Side-chain replacements in a minibinder against a Rhizophagus irregularis ubiquitin-like domain-containing protein

A phenylalanine in a loop near the end of the target sequence is the landmark of this binding site, which also takes in a second loop of mixed charged and nonpolar residues. The target is a ubiquitin-like domain-containing protein from Rhizophagus irregularis, or possibly one domain of it, and the binder is an 88-residue helical minibinder. All structures and effects on binding described here are computed, and none is measured.

Target sequence: MYLISVPNLPPVFSVHIEASSLYFLYKANVTVDTTIELLLKCFQAHVKDVFDYKFNCAGQDLQSTDTLKNLGLKEGDYIQAVRIPFKLYVKM

Starting design: SLKVIVEVLLKNLERLAKFYADDPEIQRILKEIKGYIEENYKEYSSPVEMLKELIKIVKDLRKKYSGEARRMINIFIEYLESVLAQVQ

The predicted pose of the binder on its target:
């Protein structure tokens, strides 16, 4: 009798999203393949804020195309959610 | 200019309306704010004057609500104050 092994899916783990403007700490279930773009879309839909957000980790702004794998983020790590100030576009 | 500010305010009211699509109380609040802007913006000579008055009106409106509705109104006030800071 042979046991068939199916490759494991990427493990789900948790990261914290700290949003000081909202006075709250969020917990997000993610994988190493999760992109910052997807995580940010989910966060913004959850918090229902009119301001847009960006993510920052250890003083570095995270790019939308980054993955948690590329960033080296692990279980229990912190991401800062920073409100993007309103800006008028004035082109001269 | 005043029209550009009004367009931005209305766009963000619509964004809030989408977040709260299933909340009739919040929908009515957003429609009231939208209606005020649409009916009165032409009576102001500057965005600064309009925004200051709108902030006062929305702060008065906030007094009637609690819970999630009040939280949403507070977020919109913070947004209005951010817009005002950009145009002052």
């Amino acid at each position: 009798m042979y046991l068939i092994s199916v490759p494991n899916l990427p493990p789900v783990f948790s990261v914290h999203i700290e949003a000081s403007s909202l006075y709250f700490l969020y917990k997000a279930n993610v994988t190493v393949d999760t992109t910052i773009e997807l995580l940010l879309k989910c966060f913004q839909a959850h918090v229902k804020d009119v301001f847009d957000y960006k993510f920052n980790c250890a003083g570095q702004d995270l790019q939308s195309t980054d993955t948690l794998k590329n960033l080296g983020l692990k279980e229990g790590d912190y991401i800062q959610a920073v409100r993007i100030p309103f800006k008028l576009y004035v082109k001269m | 200019s005043l029209k550009v500010i009004v367009e931005v305010l209305l766009k963000n009211l619509e964004r809030l309306a989408k977040f709260y699509a299933d909340d009739p109380e919040i929908q009515r609040i957003l429609k009231e704010i939208k209606g005020y802007i649409e009916e009165n913006y032409k009576e102001y000579s500057s965005p600064v004057e309009m925004l200051k008055e709108l902030i006062k009106i929305v702060k008065d409106l906030r007094k009637k609500y609690s819970g999630e509705a009040r939280r949403m109104i507070n977020i919109f006030i913070e947004y209005l104050e951010s817009v005002l800071a950009q145009v002052q």

At the start, binder helices 1 and 4 lie against that phenylalanine, Phe86, its neighbors Lys87 and Leu88, and the target stretch from Val47 to Asp52. Binder Glu78 also pairs with target Arg83. Every replacement is in the binder, and each mutant is built from and compared with the working design, the best one up to that point.

(1) Tyrosine in place of Phe19, together with threonine in place of Val83, is expected to hurt greatly. In the working design, Phe19 on helix 1 rests against target Lys48, and Val83 on helix 4 against target Phe86. The mutant has no reliable predicted pose. Each replacement brings a hydroxyl to a packing contact, where shedding its water may be costly, but their effects cannot be separated.

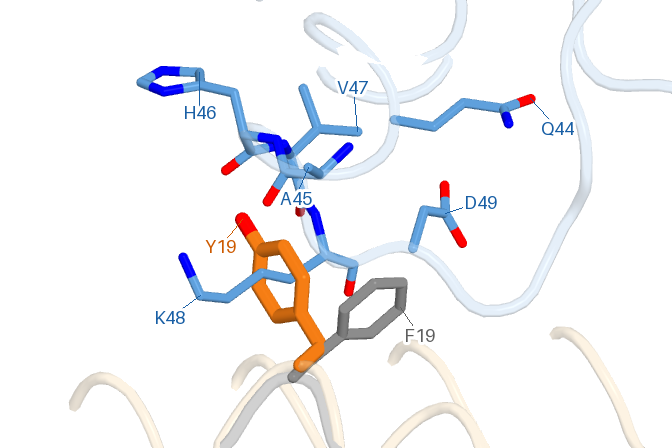
Tyrosine in place of Phe19, overlaid on the earlier pose near target Val47, Lys48 and Asp49, with the old side chain gray, the new one orange and target residues blue. In every panel, a dashed line is a polar contact in that particular model; the text goes by what most predictions agree on, which may be fewer bonds.

(2) Lysine in place of Val8 is expected to hurt severely. The valine, on helix 1, lies against the ring of target Phe86, and with lysine the binder cannot be placed with confidence. A long, charged side chain probably suits this nonpolar contact poorly, and Val8 stays.

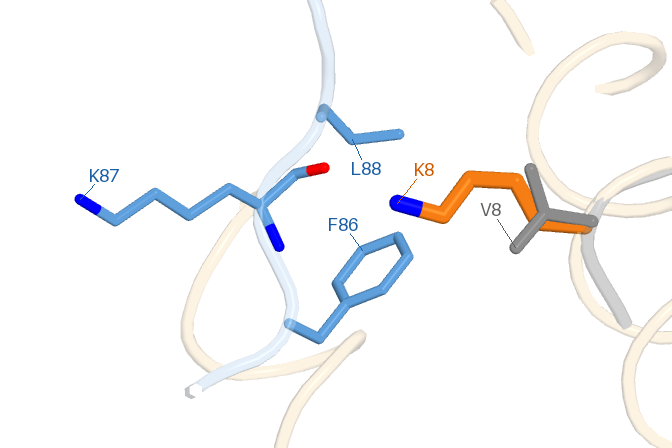
Lysine in place of Val8, overlaid on the earlier pose beside target Phe86, Lys87 and Leu88.

(3) A mutant with glutamate in place of both Asn74 and Ser82 is expected to hurt binding. Of these helix 4 residues, Asn74 has no consistent target partner, while Ser82 touches target Phe51. The mutant's pose is uncertain. A larger, charged group beside the aromatic ring is a plausible cause, although Glu74 may contribute, and neither replacement is kept.

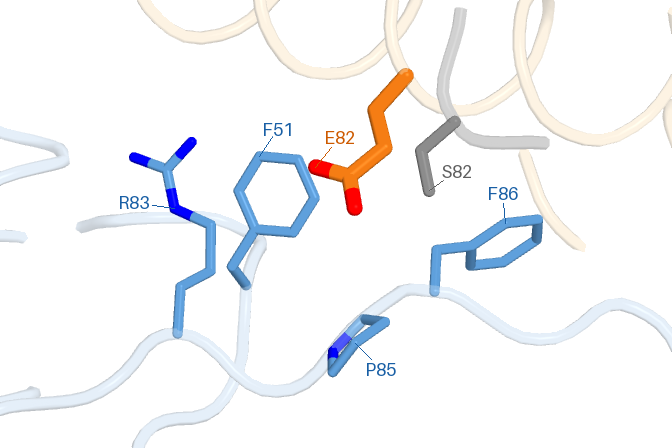
Glutamate in place of Ser82, with target Phe51, Arg83, Pro85 and Phe86.

(4) Glutamate in place of Ser66 and asparagine in place of Gln86 are together expected to hurt a great deal. Ser66 lies in a loop with no lasting target contact. Gln86, on helix 4, hydrogen-bonds to the backbone of target Phe86 and lies against that residue and Lys87. No dependable pose emerges for the mutant. Asparagine has the same amide on a shorter stem and may fail to reach the backbone, though the loop replacement could also matter.

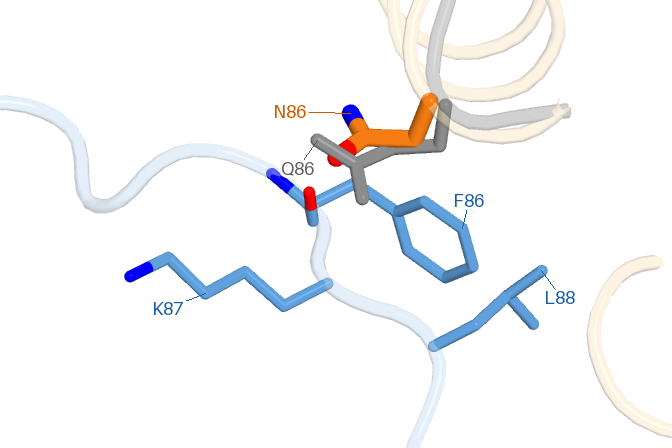
Asparagine in place of Gln86, overlaid on the earlier pose beside target Phe86, Lys87 and Leu88.

(5) Leucine in place of Tyr79 is expected to help. At this helix 4 position, both side chains meet target Val50, Phe51 and Phe86. Elsewhere, binder Val8 gains contact with target Leu88, binder Arg15 with the target's Val50 through added packing, and binder Glu78 with target Phe51, while binder Gln86 stops packing against target Phe86. The smaller, wholly nonpolar leucine may let both helices settle more closely onto the hydrophobic patch. This mutant becomes the working design.

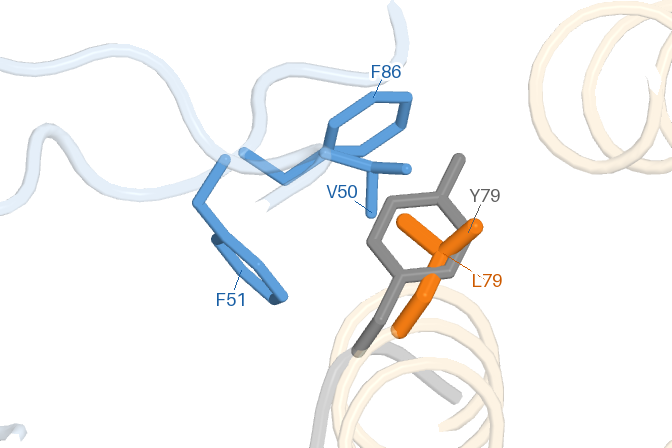
Leucine in place of Tyr79, with target Val50, Phe51 and Phe86.

(6) With lysine in place of Glu53, binding is expected to stay about the same. Neither side chain at this helix 3 position engages the target consistently, which probably explains why reversing the charge matters so little. The working design keeps Glu53.

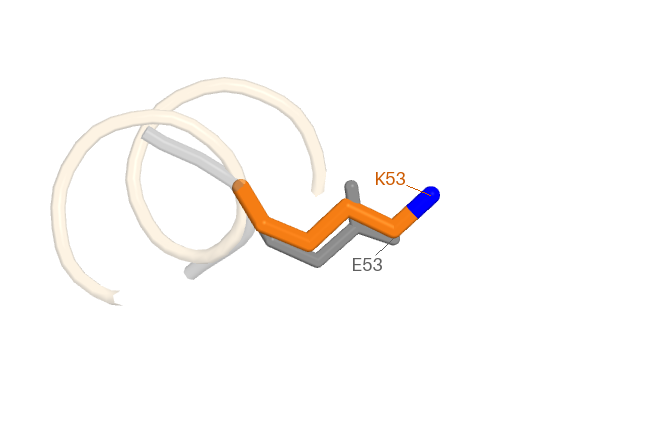
Lysine in place of Glu53, with no target residue near enough to be drawn.

(7) Putting lysine in place of Glu68 is expected to hurt greatly. The glutamate, on helix 4, only grazes target Lys48, yet the mutant lacks a trustworthy pose. So light a contact does not explain so large an effect. One possibility is that attraction to the target lysine, which needs no close packing, turns into repulsion.

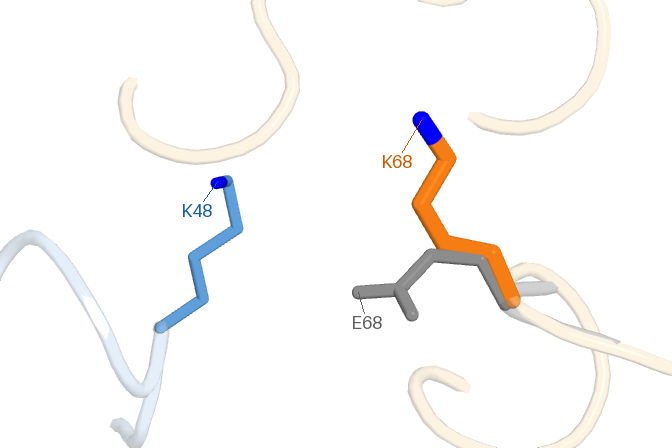
Lysine in place of Glu68, overlaid on the earlier pose near target Lys48.

(8) Tryptophan in place of Glu68, combined with aspartate in place of Gln86, is expected to hurt severely. Glu68 sits at the fringe of target Lys48, and Gln86 now hydrogen-bonds to the backbone of target Phe86 and Leu88 while touching Lys87 and Leu88. The mutant's contacts cannot be assigned reliably. Tryptophan trades a negative charge for bulk, and the short aspartate side chain cannot donate hydrogen bonds, so either could be responsible.

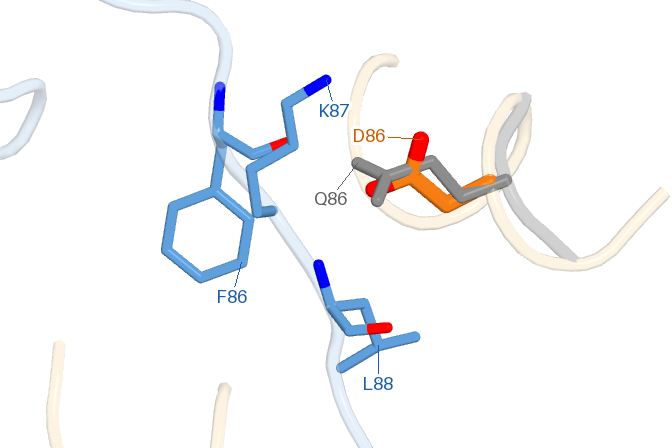
Aspartate in place of Gln86, overlaid on the earlier pose beside target Phe86, Lys87 and Leu88.

(9) Glutamine in place of Asn12, combined with tyrosine in place of Arg71, is expected to help greatly. On helix 1, Asn12 touches target Val50, whereas the longer glutamine lies against target Phe86. On helix 4, Tyr71 preserves the arginine's hydrogen bond to the backbone of target Val47 and adds packing against target Leu22 and Val47. Covering more nonpolar surface without losing that bond may account for the gain, but neither replacement is tested alone. Both enter the working design.

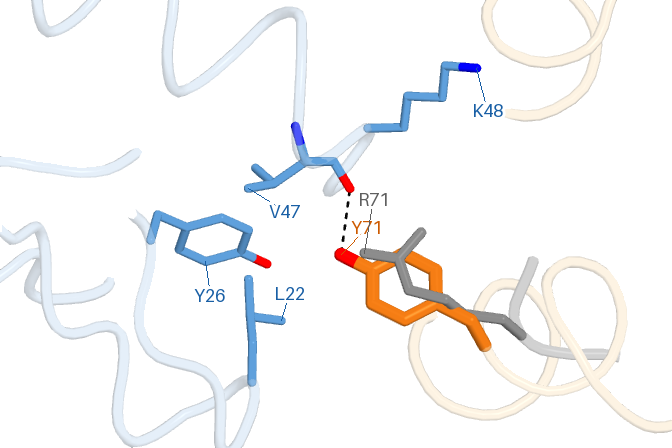
Tyrosine in place of Arg71, with target Leu22, Tyr26, Val47 and Lys48.

(10) Arginine in place of Tyr71 and methionine in place of Val83 are expected to hurt by a wide margin. The restored arginine still bonds to the backbone of target Val47 but loses the packing against Leu22 and Val47. Met83 meets target Phe86 and Leu88, as the valine does, and binder Arg15 gains a salt bridge to target Asp52. The result fits a useful role for the tyrosine ring, although methionine may also crowd its site. The working design is unchanged.

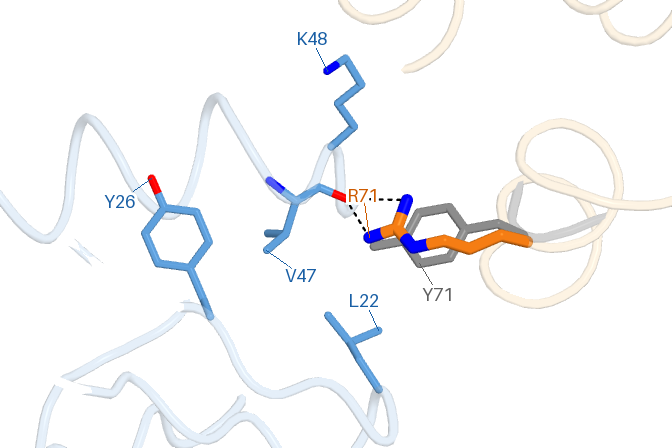
Arginine in place of Tyr71, with target Leu22, Tyr26, Val47 and Lys48.

(11) Phenylalanine in place of Leu16 is expected to make little difference. Either residue on helix 1 rests against target Val50. Binder Ile75 picks up target Phe51 while binder Leu79 loses target Val50, which suggests that the larger ring redistributes packing without improving it. Leu16 is retained.

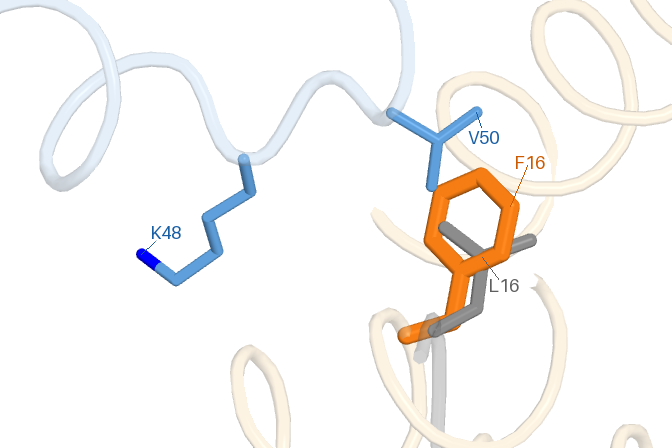
Phenylalanine in place of Leu16, with target Lys48 and Val50.

(12) The pairing of leucine in place of Val8 with methionine in place of Leu79 is expected to hurt. Val8 touches target Phe86 and Leu88, but Leu8 keeps only Phe86. Met79 has the same target partners as the leucine, namely Val50, Phe51 and Phe86. Both positions remain nonpolar, so shape is the likelier problem, through either the lost contact or the longer, more flexible methionine. Neither replacement is adopted.

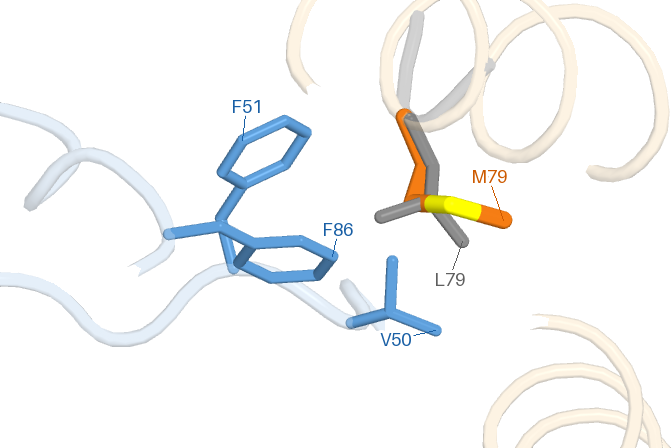
Methionine in place of Leu79, with target Val50, Phe51 and Phe86.

(13) Tyrosine in place of both Ile5 and Gln86 is expected to hurt greatly. Ile5 on helix 1 and Gln86 on helix 4 both lie against target Leu88, and the glutamine also bonds to the backbone of target Phe86 and Leu88. The mutant finds no convincing pose. Two bulky rings may overfill this end of the interface, or tyrosine may be unable to reproduce the amide's hydrogen bonds.

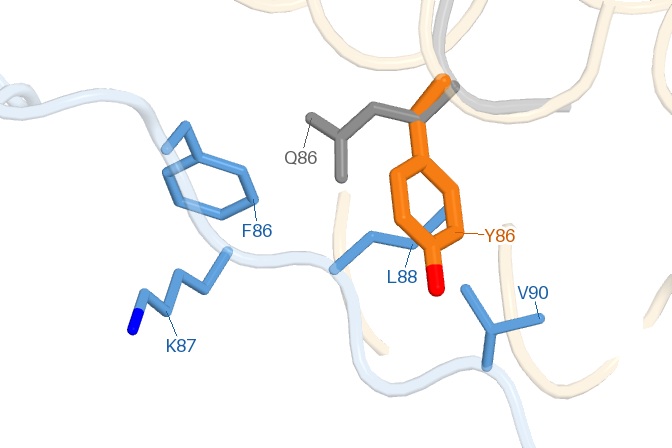
Tyrosine in place of Gln86, overlaid on the earlier pose beside target Phe86, Lys87, Leu88 and Val90.

(14) Together, leucine in place of Asn40 and aspartate in place of Glu78 are expected to help. Position 40, on helix 2, has no regular target contact before or after. On helix 4, Asp78 keeps the salt bridge to target Arg83 and also packs against that arginine and target Phe51. The shorter acid may hold the charge pair more snugly, though Leu40 could act through the binder's own fold. Both replacements are carried forward.

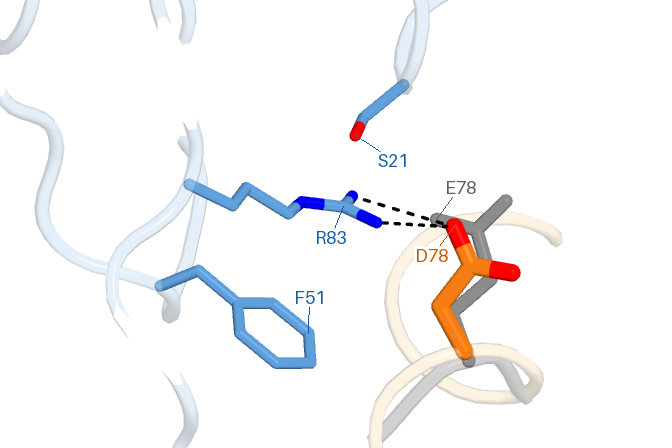
Aspartate in place of Glu78, with target Ser21, Phe51 and Arg83.

(15) Introducing tryptophan in place of both Gln12 and Arg15 is expected to hurt severely. On helix 1, Gln12 touches target Phe86, while Arg15 lies along target Val50 and hydrogen-bonds to its backbone. The mutant's position on the target is unresolved. Two large indoles on successive helical turns may not fit, and they are unlikely to preserve the arginine's backbone bond.

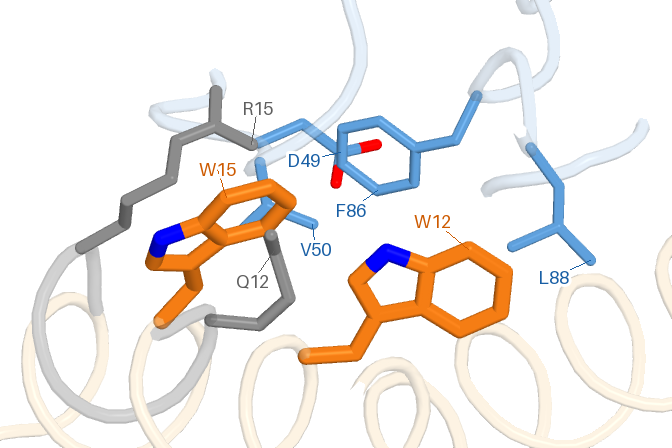
Tryptophan in place of Gln12 and Arg15, with target Asp49, Val50, Phe86 and Leu88.

(16) Asparagine in place of Phe19, along with alanine in place of Asp78, is expected to hurt. Asn19 still touches target Lys48 and adds backbone hydrogen bonding with it. Ala78 keeps target Phe51 but loses both the salt bridge and the packing with target Arg83. The new bonding apparently fails to make up for the missing charge pair, the missing aromatic ring, or both, and the mutant is set aside.

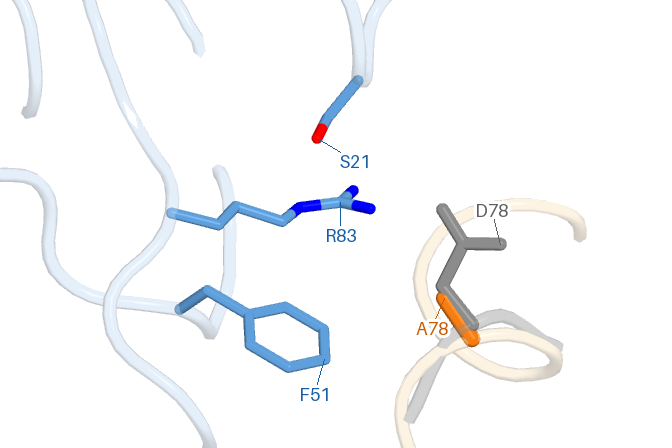
Alanine in place of Asp78, with target Ser21, Phe51 and Arg83.

The best design overall is mutant 14, which is predicted to bind far better than the start and has a confidently modelled interface. It carries glutamine in place of Asn12, leucine in place of Asn40, tyrosine in place of Arg71, aspartate in place of Glu78 and leucine in place of Tyr79.

Final design: SLKVIVEVLLKQLERLAKFYADDPEIQRILKEIKGYIEELYKEYSSPVEMLKELIKIVKDLRKKYSGEARYMINIFIDLLESVLAQVQ

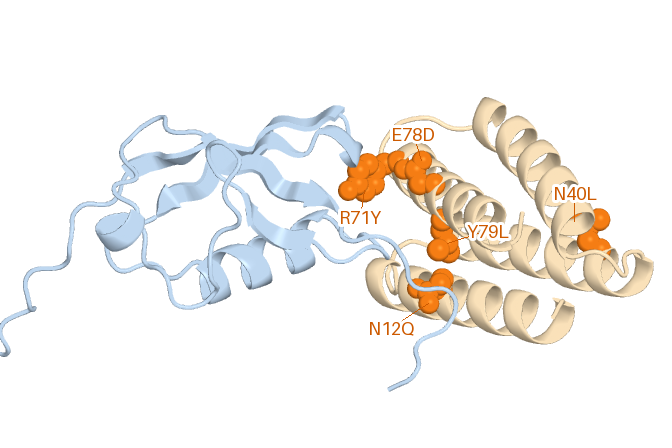
The whole final complex, with the target pale blue, the binder pale orange and the side chains that differ from the start as orange spheres.

The predictions favor compact nonpolar side chains from helices 1 and 4 over target Val50, Phe51, Phe86 and Leu88. Binder Ile5, Val8, Leu16, Ile75, Leu79 and Val83 supply them, with the small Ser82 beside target Phe51. Leucine at 79 is the only gain traced to a single replacement, and position 16 also tolerates phenylalanine.

Around this core, the favored binder residues mostly combine packing with a polar interaction. Tyr71 covers target Leu22 and bonds to the backbone of target Val47, Asp78 pairs with target Arg83, and Arg15 and Gln86 reach the backbones of the two target loops. Binder Gln12 lies against target Phe86, and the rings of binder Phe19 and Tyr20 against target Lys48. Much of the support for these choices comes from paired replacements, so individual contributions remain uncertain.

The predictions argue most directly against lysine at binder position 8 or 68, whereas it is tolerated at 53, outside the interface. Less directly, they disfavor bulky aromatics at 5, 12, 15 and 86, shorter side chains at 86, added hydroxyls at 19 and 83, glutamate at 82, longer nonpolar side chains at 8, 79 and 83, and loss of the acid at 78.